Scientist: The target is the archaeal small ribosomal subunit protein eS6.

Target sequence: MEYKINISNSKTGKSYQQEVKDEKAERLNGARLGESFDGSILGLKGYTLEITGGSDKSGFPMKKGVRGSGRVRILLRRGTGYRPEGRVRKKKTVRGERIDGDIVQINTKVIKEGKKSIDELLGASNPEDSGEKTEEEQKE

Starting antibody Fv, with heavy (HC) and light (LC) chains each numbered sequentially: VH: QVKLVESGGGVVQPGRSLRLSCEASGFTIVIYQVHWVRQAPGKGLEWVAVIDALGEDKYYADSVKGRFTISRDNSKNTVFMQMDSLRAEDTAVYYCHRFTYGEYGVEDYWGQGTLVTVSS VL: DIQMTQSPSTLSASVGDRVTITCRASQSVRDWLAWYQQKAGKAPKLLIYKAKNLDSGVPSRFSGSGSETDFTLTISSLQPDDVATYYCQQLYDYPYTFGQGTKVEIK

This is the structural model for those sequences.
């Protein structure tokens, strides 16, 4: 089991991507959109991250307010799809608000920074100096 | 429903030990920091300790450092505090506290507290 | 350690009065400051997070202001239900220290 985690830091304007596998990935199962979690799970000691989105391998997005974790078809919330002659609503396929093993990408945002920059924390696992940075060490 | 429940308080003599538990229900603690906060009778709140989600990073107030140990067992959805070499000034109600004060979500959960009394 | 100094220690006011409680940090905590209300025999309850934001369900007569080192909790019109002890807490750096508390009473 693995998730691709996008990390946006609005204070620095930088974004990062990390992969989490197995036990660390399993910790995120059941977490929902809008929940925050300890960044130490991603090696970001001192950070707090908030889950802002996610999608499965077919690209179906998680939607806040939709119970559960699987794919569901939902009616449009607004009546923009109403026909004059009756109540016809457009259904779209989305996923529930909770993460499960079918998710492949999770989007997060920094809501509290740690003492070290994300570059330093992720760079500490990579002996290369500054210059070109990978936001995540591709070799685990 | 999200709930935290402390247990393990009691009356003990100075120099003895107690182990407090904070059991969570309605959510799993595996992605959260958990804190201990205490309040001596008639006194203010004092932050005591924190453990990170992995259980690797721990911080303690100077008043308890070296005597208290915070730990977690995710399979029991529980955080513990081992309190050794207890002193009279450790007499307090002990709360566990889980919180996140973010832009998109605010969570603030306290247990009901468990009383520890250290007296001869 | 960041010291948090609350003022006053005790405050007596009449119903309808404007009440102001201050909290000063010994160094900048940016906006990482929370305010709590605690009634006798109960756990603290969050009122204000990130210095100025009301928690859900908190009456609008409560407000928070300030940043860096100087913070204020205001009750615009004191009500009997507001009799409690109020604490600030900085959440910037460990240890996450509290102010000593402000007990609010009705005259």
């Amino acid at each position: 089991m693995e998730y691709k985690i996008n990390i946006s830091n609005s204070k620095t304007g930088k974004s990062y991507q990390q992969e989490v596998k197995d036990e660390k990935a399993e910790r995120l199962n059941g977490a929902r959109l809008g929940e925050s979690f300890d960044g130490s799970i991603l090696g970001l000691k001192g950070y707090t991250l908030e889950i802002t989105g996610g999608s499965d391998k077919s690209g179906f997005p998680m939607k806040k307010g939709v119970r559960g974790s699987g794919r569901v078809r939902i009616l449009l919330r607004r009546g923009t799809g109403y026909r004059p002659e009756g109540r016809v609503r457009k259904k779209k396929t989305v996923r529930g608000e909770r993460i499960d093993g079918d998710i492949v990408q999770i989007n997060t945002k920094v809501i509290k920074e740690g003492k070290k920059s994300i570059d330093e924390l992720l760079g500490a696992s990579n002996p290369e100096d500054s210059g070109e940075k990978t936001e995540e060490e591709q070799k685990e | 429903q999200v709930k935290l429940v402390e247990s393990g308080g009691g009356v003990v003599q100075p120099g003895r030990s107690l182990r407090l538990s904070c059991e969570a229900s309605g959510f799993t603690i595996v992605i959260y920091q958990v804190h201990w906060v205490r309040q001596a009778p008639g006194k203010g709140l004092e932050w005591v300790a924190v453990i990170d989600a992995l259980g690797e990073d721990k911080y303690y107030a100077d008043s308890v450092k070296g005597r208290f140990t915070i730990s977690r067992d995710n399979s029991k959805n529980t955080v513990f505090m081992q309190m050794d070499s207890l002193r009279a000034e450790d007499t307090a109600v002990y709360y566990c506290h889980r919180f996140t004060y973010g832009e998109y979500g605010v969570e603030d959960y306290w247990g009901q507290g468990t009383l520890v009394t250290v007296s001869s | 350690d960041i010291q948090m100094t609350q003022s006053p220690s005790t405050l007596s006011a009449s119903v309808g009065d404007r009440v102001t409680i201050t909290c000063r940090a010994s160094q900048s905590v940016r906006d990482w400051l929370a305010w709590y209300q605690q009634k006798a025999g109960k756990a603290p309850k969050l009122l204000i997070y990130k210095a100025k934001n009301l928690d859900s369900g908190v009456p609008s007569r409560f407000s928070g202001s300030g940043s860096e080192t100087d913070f204020t909790l205001t009750i615009s019109s004191l009500q009997p239900d507001d009799v409690a002890t109020y604490y600030c807490q900085q959440l910037y750096d460990y240890p996450y220290t509290f102010g000593q508390g402000t007990k609010v009473e009705i005259k």

Colleague: All structures and binding effects here are computed predictions, not measurements from a laboratory.

Scientist: The first trial pairs HC I31T in CDR-H1 with HC A53T in CDR-H2. What happens?

Colleague: Predicted affinity falls sharply. HC I31 normally rests against target R27, L28, F37 and I41, while HC A53 fits against target D38 and I41. Threonine could make the first site too polar or crowd the second, but the variant has no reliable pose to check. The starting design remains the incumbent.

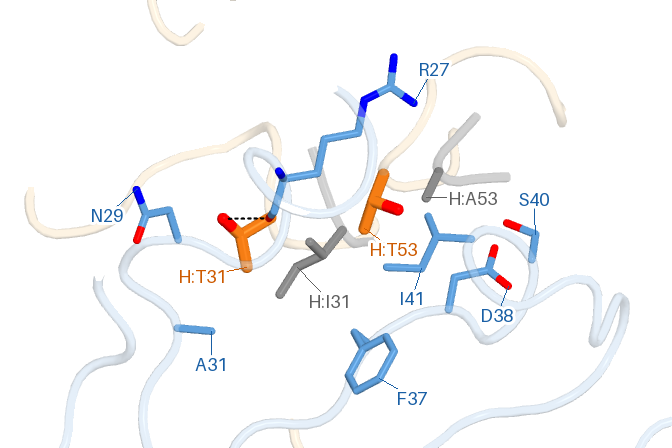
HC I31T and A53T near target R27, F37, D38 and I41, with old side chains gray, new ones orange and target residues blue. Here and below, any dashes link polar atoms that lie close in one sampled model; a bond that most other predictions lack is treated as absent in the text.

Scientist: What about HC D57N and Y59R, both in CDR-H2?

Colleague: That pair is far less likely to bind, by the model, and is dropped. HC D57 forms a salt bridge with target K45, which HC Y59 grazes. Removing an acid and adding a base beside that lysine may be unfavorable, though the variant's placement is uncertain.

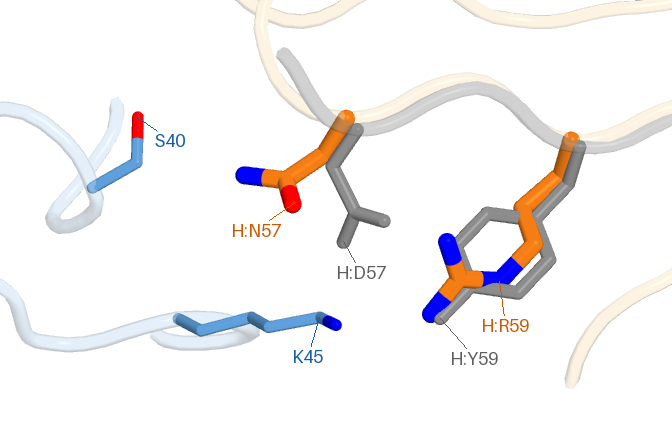
HC D57N and Y59R laid onto the earlier design's pose, with target S40 and K45.

Scientist: And HC Y59D with HC Y104T in CDR-H3?

Colleague: Predicted affinity is about the same, so the incumbent stays. HC D59 makes no lasting contact. HC Y104 lies against target E50 and hydrogen-bonds to it through the backbone, whereas threonine only brushes it. Neither ring seems essential, unless the two effects cancel.

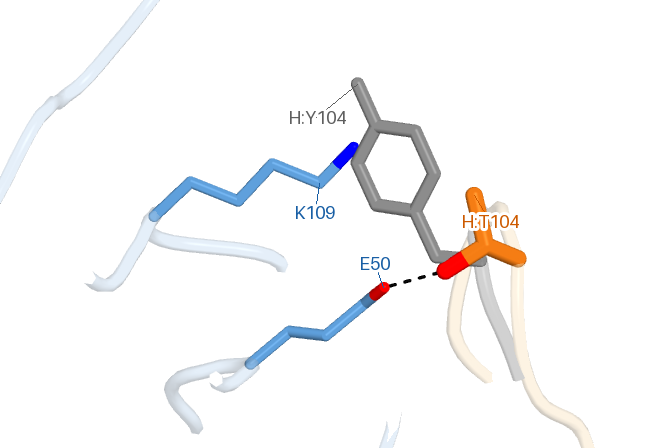
HC Y104T with target E50 and K109.

Scientist: How do HC G102K in CDR-H3 and LC D55H in CDR-L2 fare?

Colleague: Predicted affinity rises, and both enter the incumbent. HC G102 just reaches target I111; lysine also skims G34, S36 and E50. LC position 55 makes no steady contact either way.

Nearby, HC Y101 gains a backbone hydrogen bond to target S36 and packing on K112, and HC I31 meets target E35. Losses include the HC D57 salt bridge and the HC Y104 hydrogen bond. CDR-H3 may sit better, but neither mutation can be credited alone.

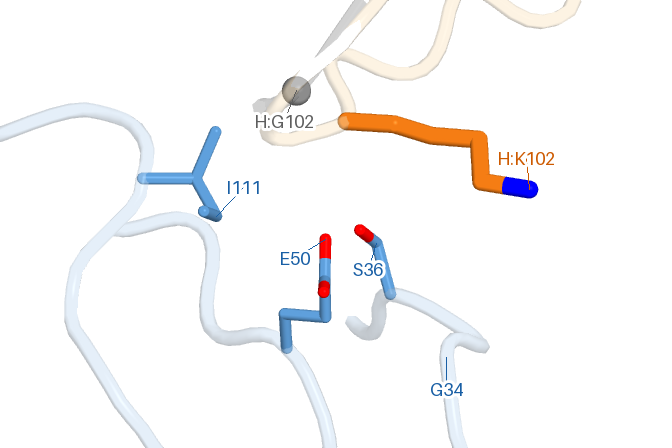
HC G102K with target G34, S36, E50 and I111.

Scientist: What comes of HC Y59W with LC L91Y in CDR-L3?

Colleague: The model makes binding much less likely, so neither is kept. In this incumbent, HC Y59 packs and hydrogen-bonds with target K45, and tryptophan loses both interactions. LC position 91 only grazes target K112, before and after, while LC D93 loses its packing on target K115. Since the earlier aspartate at HC 59 is tolerated without contact, added bulk may matter more than the lost bond.

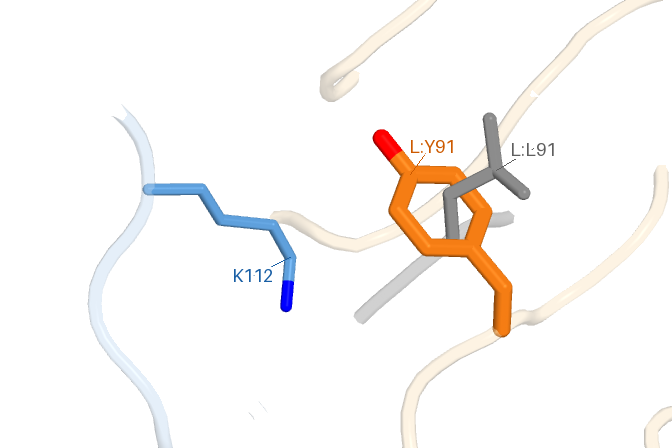
LC L91Y with target K112.

Scientist: Suppose we combine HC Q33A in CDR-H1 and HC T100Y in CDR-H3.

Colleague: Predicted affinity hardly moves, and the incumbent stands. Alanine gives up most of glutamine's packing on target D38, while tyrosine settles against target S36, which threonine only skims. HC Y101 also loses its contact with target K112, so gains and losses may balance.

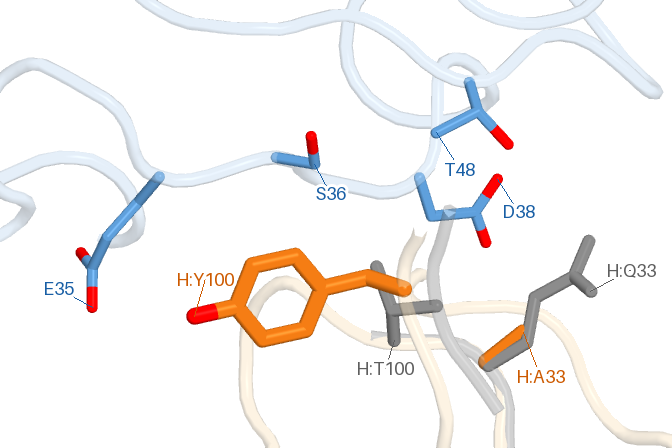
HC T100Y and Q33A with target E35, S36, D38 and T48.

Scientist: Next come HC D52N in CDR-H2 and LC Y96F in CDR-L3.

Colleague: These are less likely to bind, by the model, and are set aside. Asparagine keeps the packing on target S40 and removes a negative charge near target D38, which would seem helpful. Phenylalanine lacks tyrosine's hydroxyl and loses a faint contact with target K112. The contacts don't clearly explain the decline.

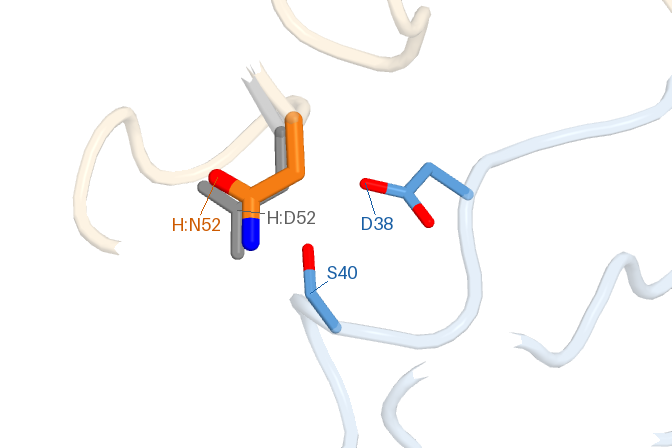
HC D52N with target D38 and S40.

Scientist: What do HC I31R, T100W and K102E do together?

Colleague: Predicted affinity falls, leaving the incumbent in place. HC R31 retains much of isoleucine's packing, and adds a salt bridge to target E35 and hydrogen bonds to the backbone of R27 and N29. HC W100 spreads over target S36, F37, D38 and T48, and HC E102 pairs with target R32.

However, packing is lost between HC L54 and target K24, HC Y101 and target K112, and HC E103 and target K109. The new contacts may displace better ones, and burying charges costs them favorable interactions with water.

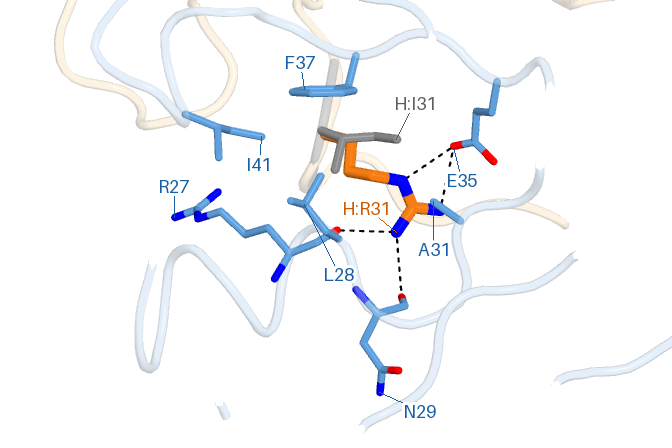
HC I31R with target R27, L28, N29, A31, E35, F37 and I41.

Scientist: How about HC Y32F in CDR-H1, HC D52Y, and LC D93S in CDR-L3?

Colleague: By the model, binding becomes less likely, so these go no further. Without its hydroxyl, HC position 32 loses the hydrogen bond to target E35. LC S93 cannot keep aspartate's salt bridge to target K115. HC Y52 still packs on target S40 and now reaches K45, but that apparently doesn't compensate.

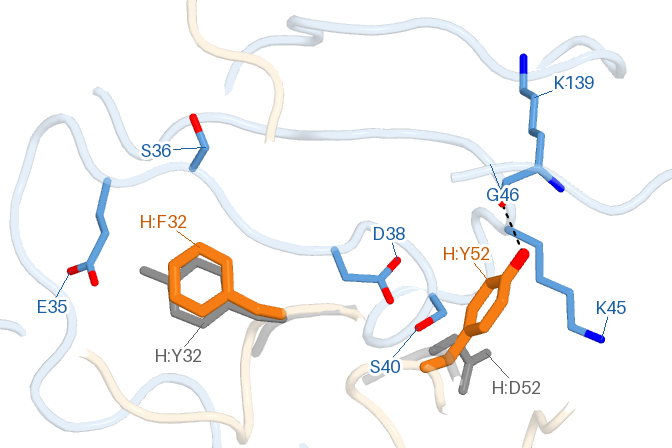
HC D52Y and Y32F with target E35, S36, D38, S40 and K45.

Scientist: What if CDR-H1 takes HC I31Y, Y32L and Q33Y?

Colleague: Predicted affinity drops steeply, and the incumbent is unchanged. The original residues cover target R27, F37 and I41, hydrogen-bond to E35 and pack on D38. Leucine cannot supply that side-chain hydrogen bond, and the new rings may not fit. With no dependable pose, this remains inference.

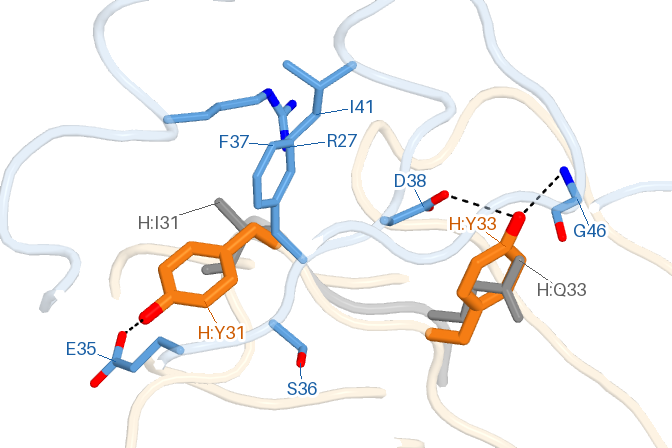
HC I31Y and Q33Y with target R27, E35, F37, D38 and I41.

Scientist: And HC L54Y in CDR-H2 alongside LC D93N?

Colleague: This variant is much less likely to bind, by the model, and is discarded. HC L54 nestles among target helix residues K24, R27, S40 and I41, where tyrosine may be too large. Asparagine at LC 93 removes the charge that pairs with target K115. No trustworthy pose emerges, so either could be responsible.

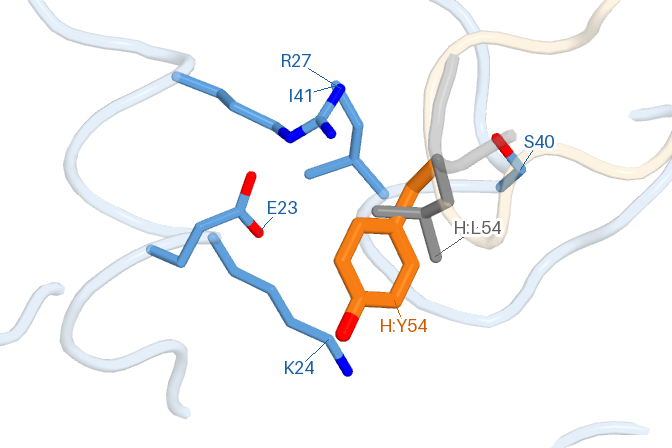
HC L54Y with target E23, K24, R27, S40 and I41.

Scientist: What follows from HC D57T, plus LC R30K and D31E in CDR-L1?

Colleague: Predicted affinity goes up, and all three join the incumbent. HC D57 only packs on target K45 at this stage, whereas threonine hydrogen-bonds to it, so an acid isn't required there. LC R30 sits near the similarly positive target K11, while its lysine replacement has no steady contact. Neither LC 31 residue engages the target. Less repulsion and the new bond may both help.

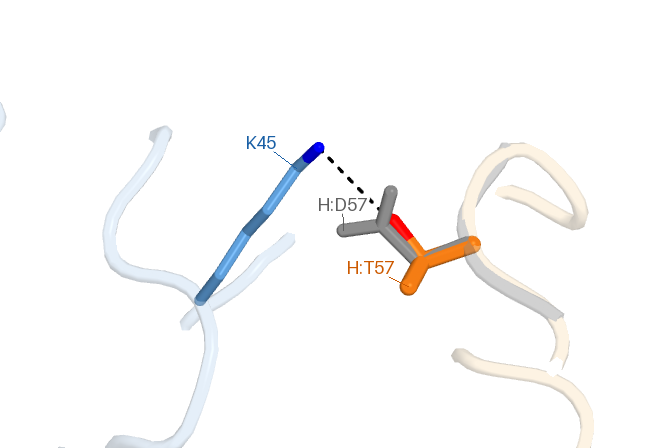
HC D57T with target K45.

Scientist: Consider HC A53E with LC Y92W and Y96E in CDR-L3.

Colleague: A large fall in predicted affinity rules that set out. HC A53 sits against target D38 and I41, its backbone hydrogen-bonding to R27 and D38. Glutamate would bring bulk and negative charge beside an aspartate. LC Y96 hydrogen-bonds to target K112 in this incumbent, and LC Y92 brushes K112 and K115. The variant cannot be placed reliably, so the cause is unresolved.

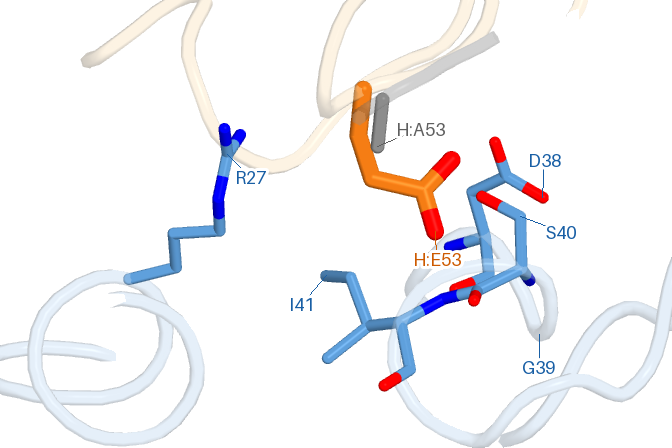
HC A53E laid onto the earlier design's pose, with target R27, D38, G39, S40 and I41.

Scientist: What about HC V34M in CDR-H1 and LC Y92N?

Colleague: The pair is more likely to bind, by the model, and becomes the incumbent. HC position 34 has no steady target contact with either residue. LC N92 still grazes target K112 but no longer K115. HC T57 trades its hydrogen bond to target K45 for packing, and HC I31 loses contact with target E35. These shifts don't account for the gain.

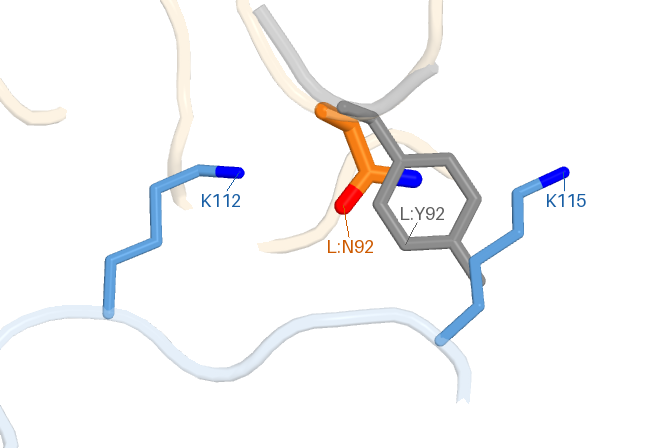
LC Y92N with target K112 and K115.

Scientist: Which design is best overall?

Colleague: That last incumbent, carrying HC V34M, D57T and G102K with LC R30K, D31E, D55H and Y92N. Its predicted affinity is far above the starting design's, and its interface is modelled with confidence.

Final sequences: VH: QVKLVESGGGVVQPGRSLRLSCEASGFTIVIYQMHWVRQAPGKGLEWVAVIDALGETKYYADSVKGRFTISRDNSKNTVFMQMDSLRAEDTAVYYCHRFTYKEYGVEDYWGQGTLVTVSS VL: DIQMTQSPSTLSASVGDRVTITCRASQSVKEWLAWYQQKAGKAPKLLIYKAKNLHSGVPSRFSGSGSETDFTLTISSLQPDDVATYYCQQLNDYPYTFGQGTKVEIK

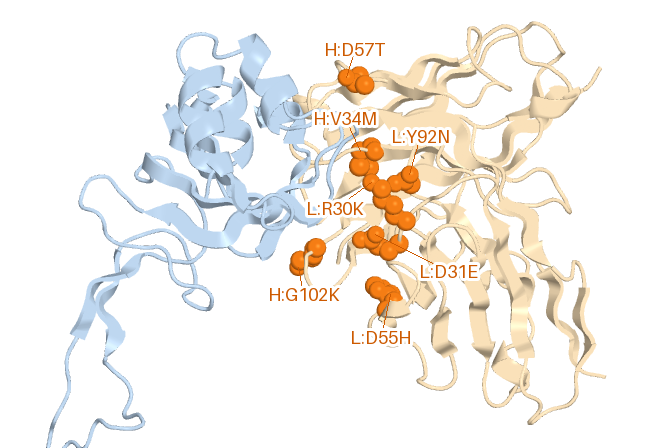
The whole final complex, with the target pale blue, the binder pale orange and side chains that differ from the start as orange spheres.

Scientist: So what does this target want from a binder?

Colleague: The predictions favor compact hydrophobic side chains at HC I31, A53 and L54, over the patch around target R27, F37 and I41. Backbone hydrogen bonds from HC V30, I31, A53 and Y101 secure target R27, D38 and S36. They also favor a hydrogen-bonding tyrosine at HC 32 for target E35, and acids at HC 103 and LC 93 for target K109 and K115. HC Y101 and LC W32 supply aromatic packing on target K112, while a small polar threonine at HC 57 suits target K45.

The changes to avoid appear to be extra bulk or charge at HC 31, 53 and 54, and losing the HC Y32 hydroxyl or the LC D93 charge. The improvements leave these positions intact and alter their surroundings. Every trial combines mutations, however, so each single-position preference is an inference.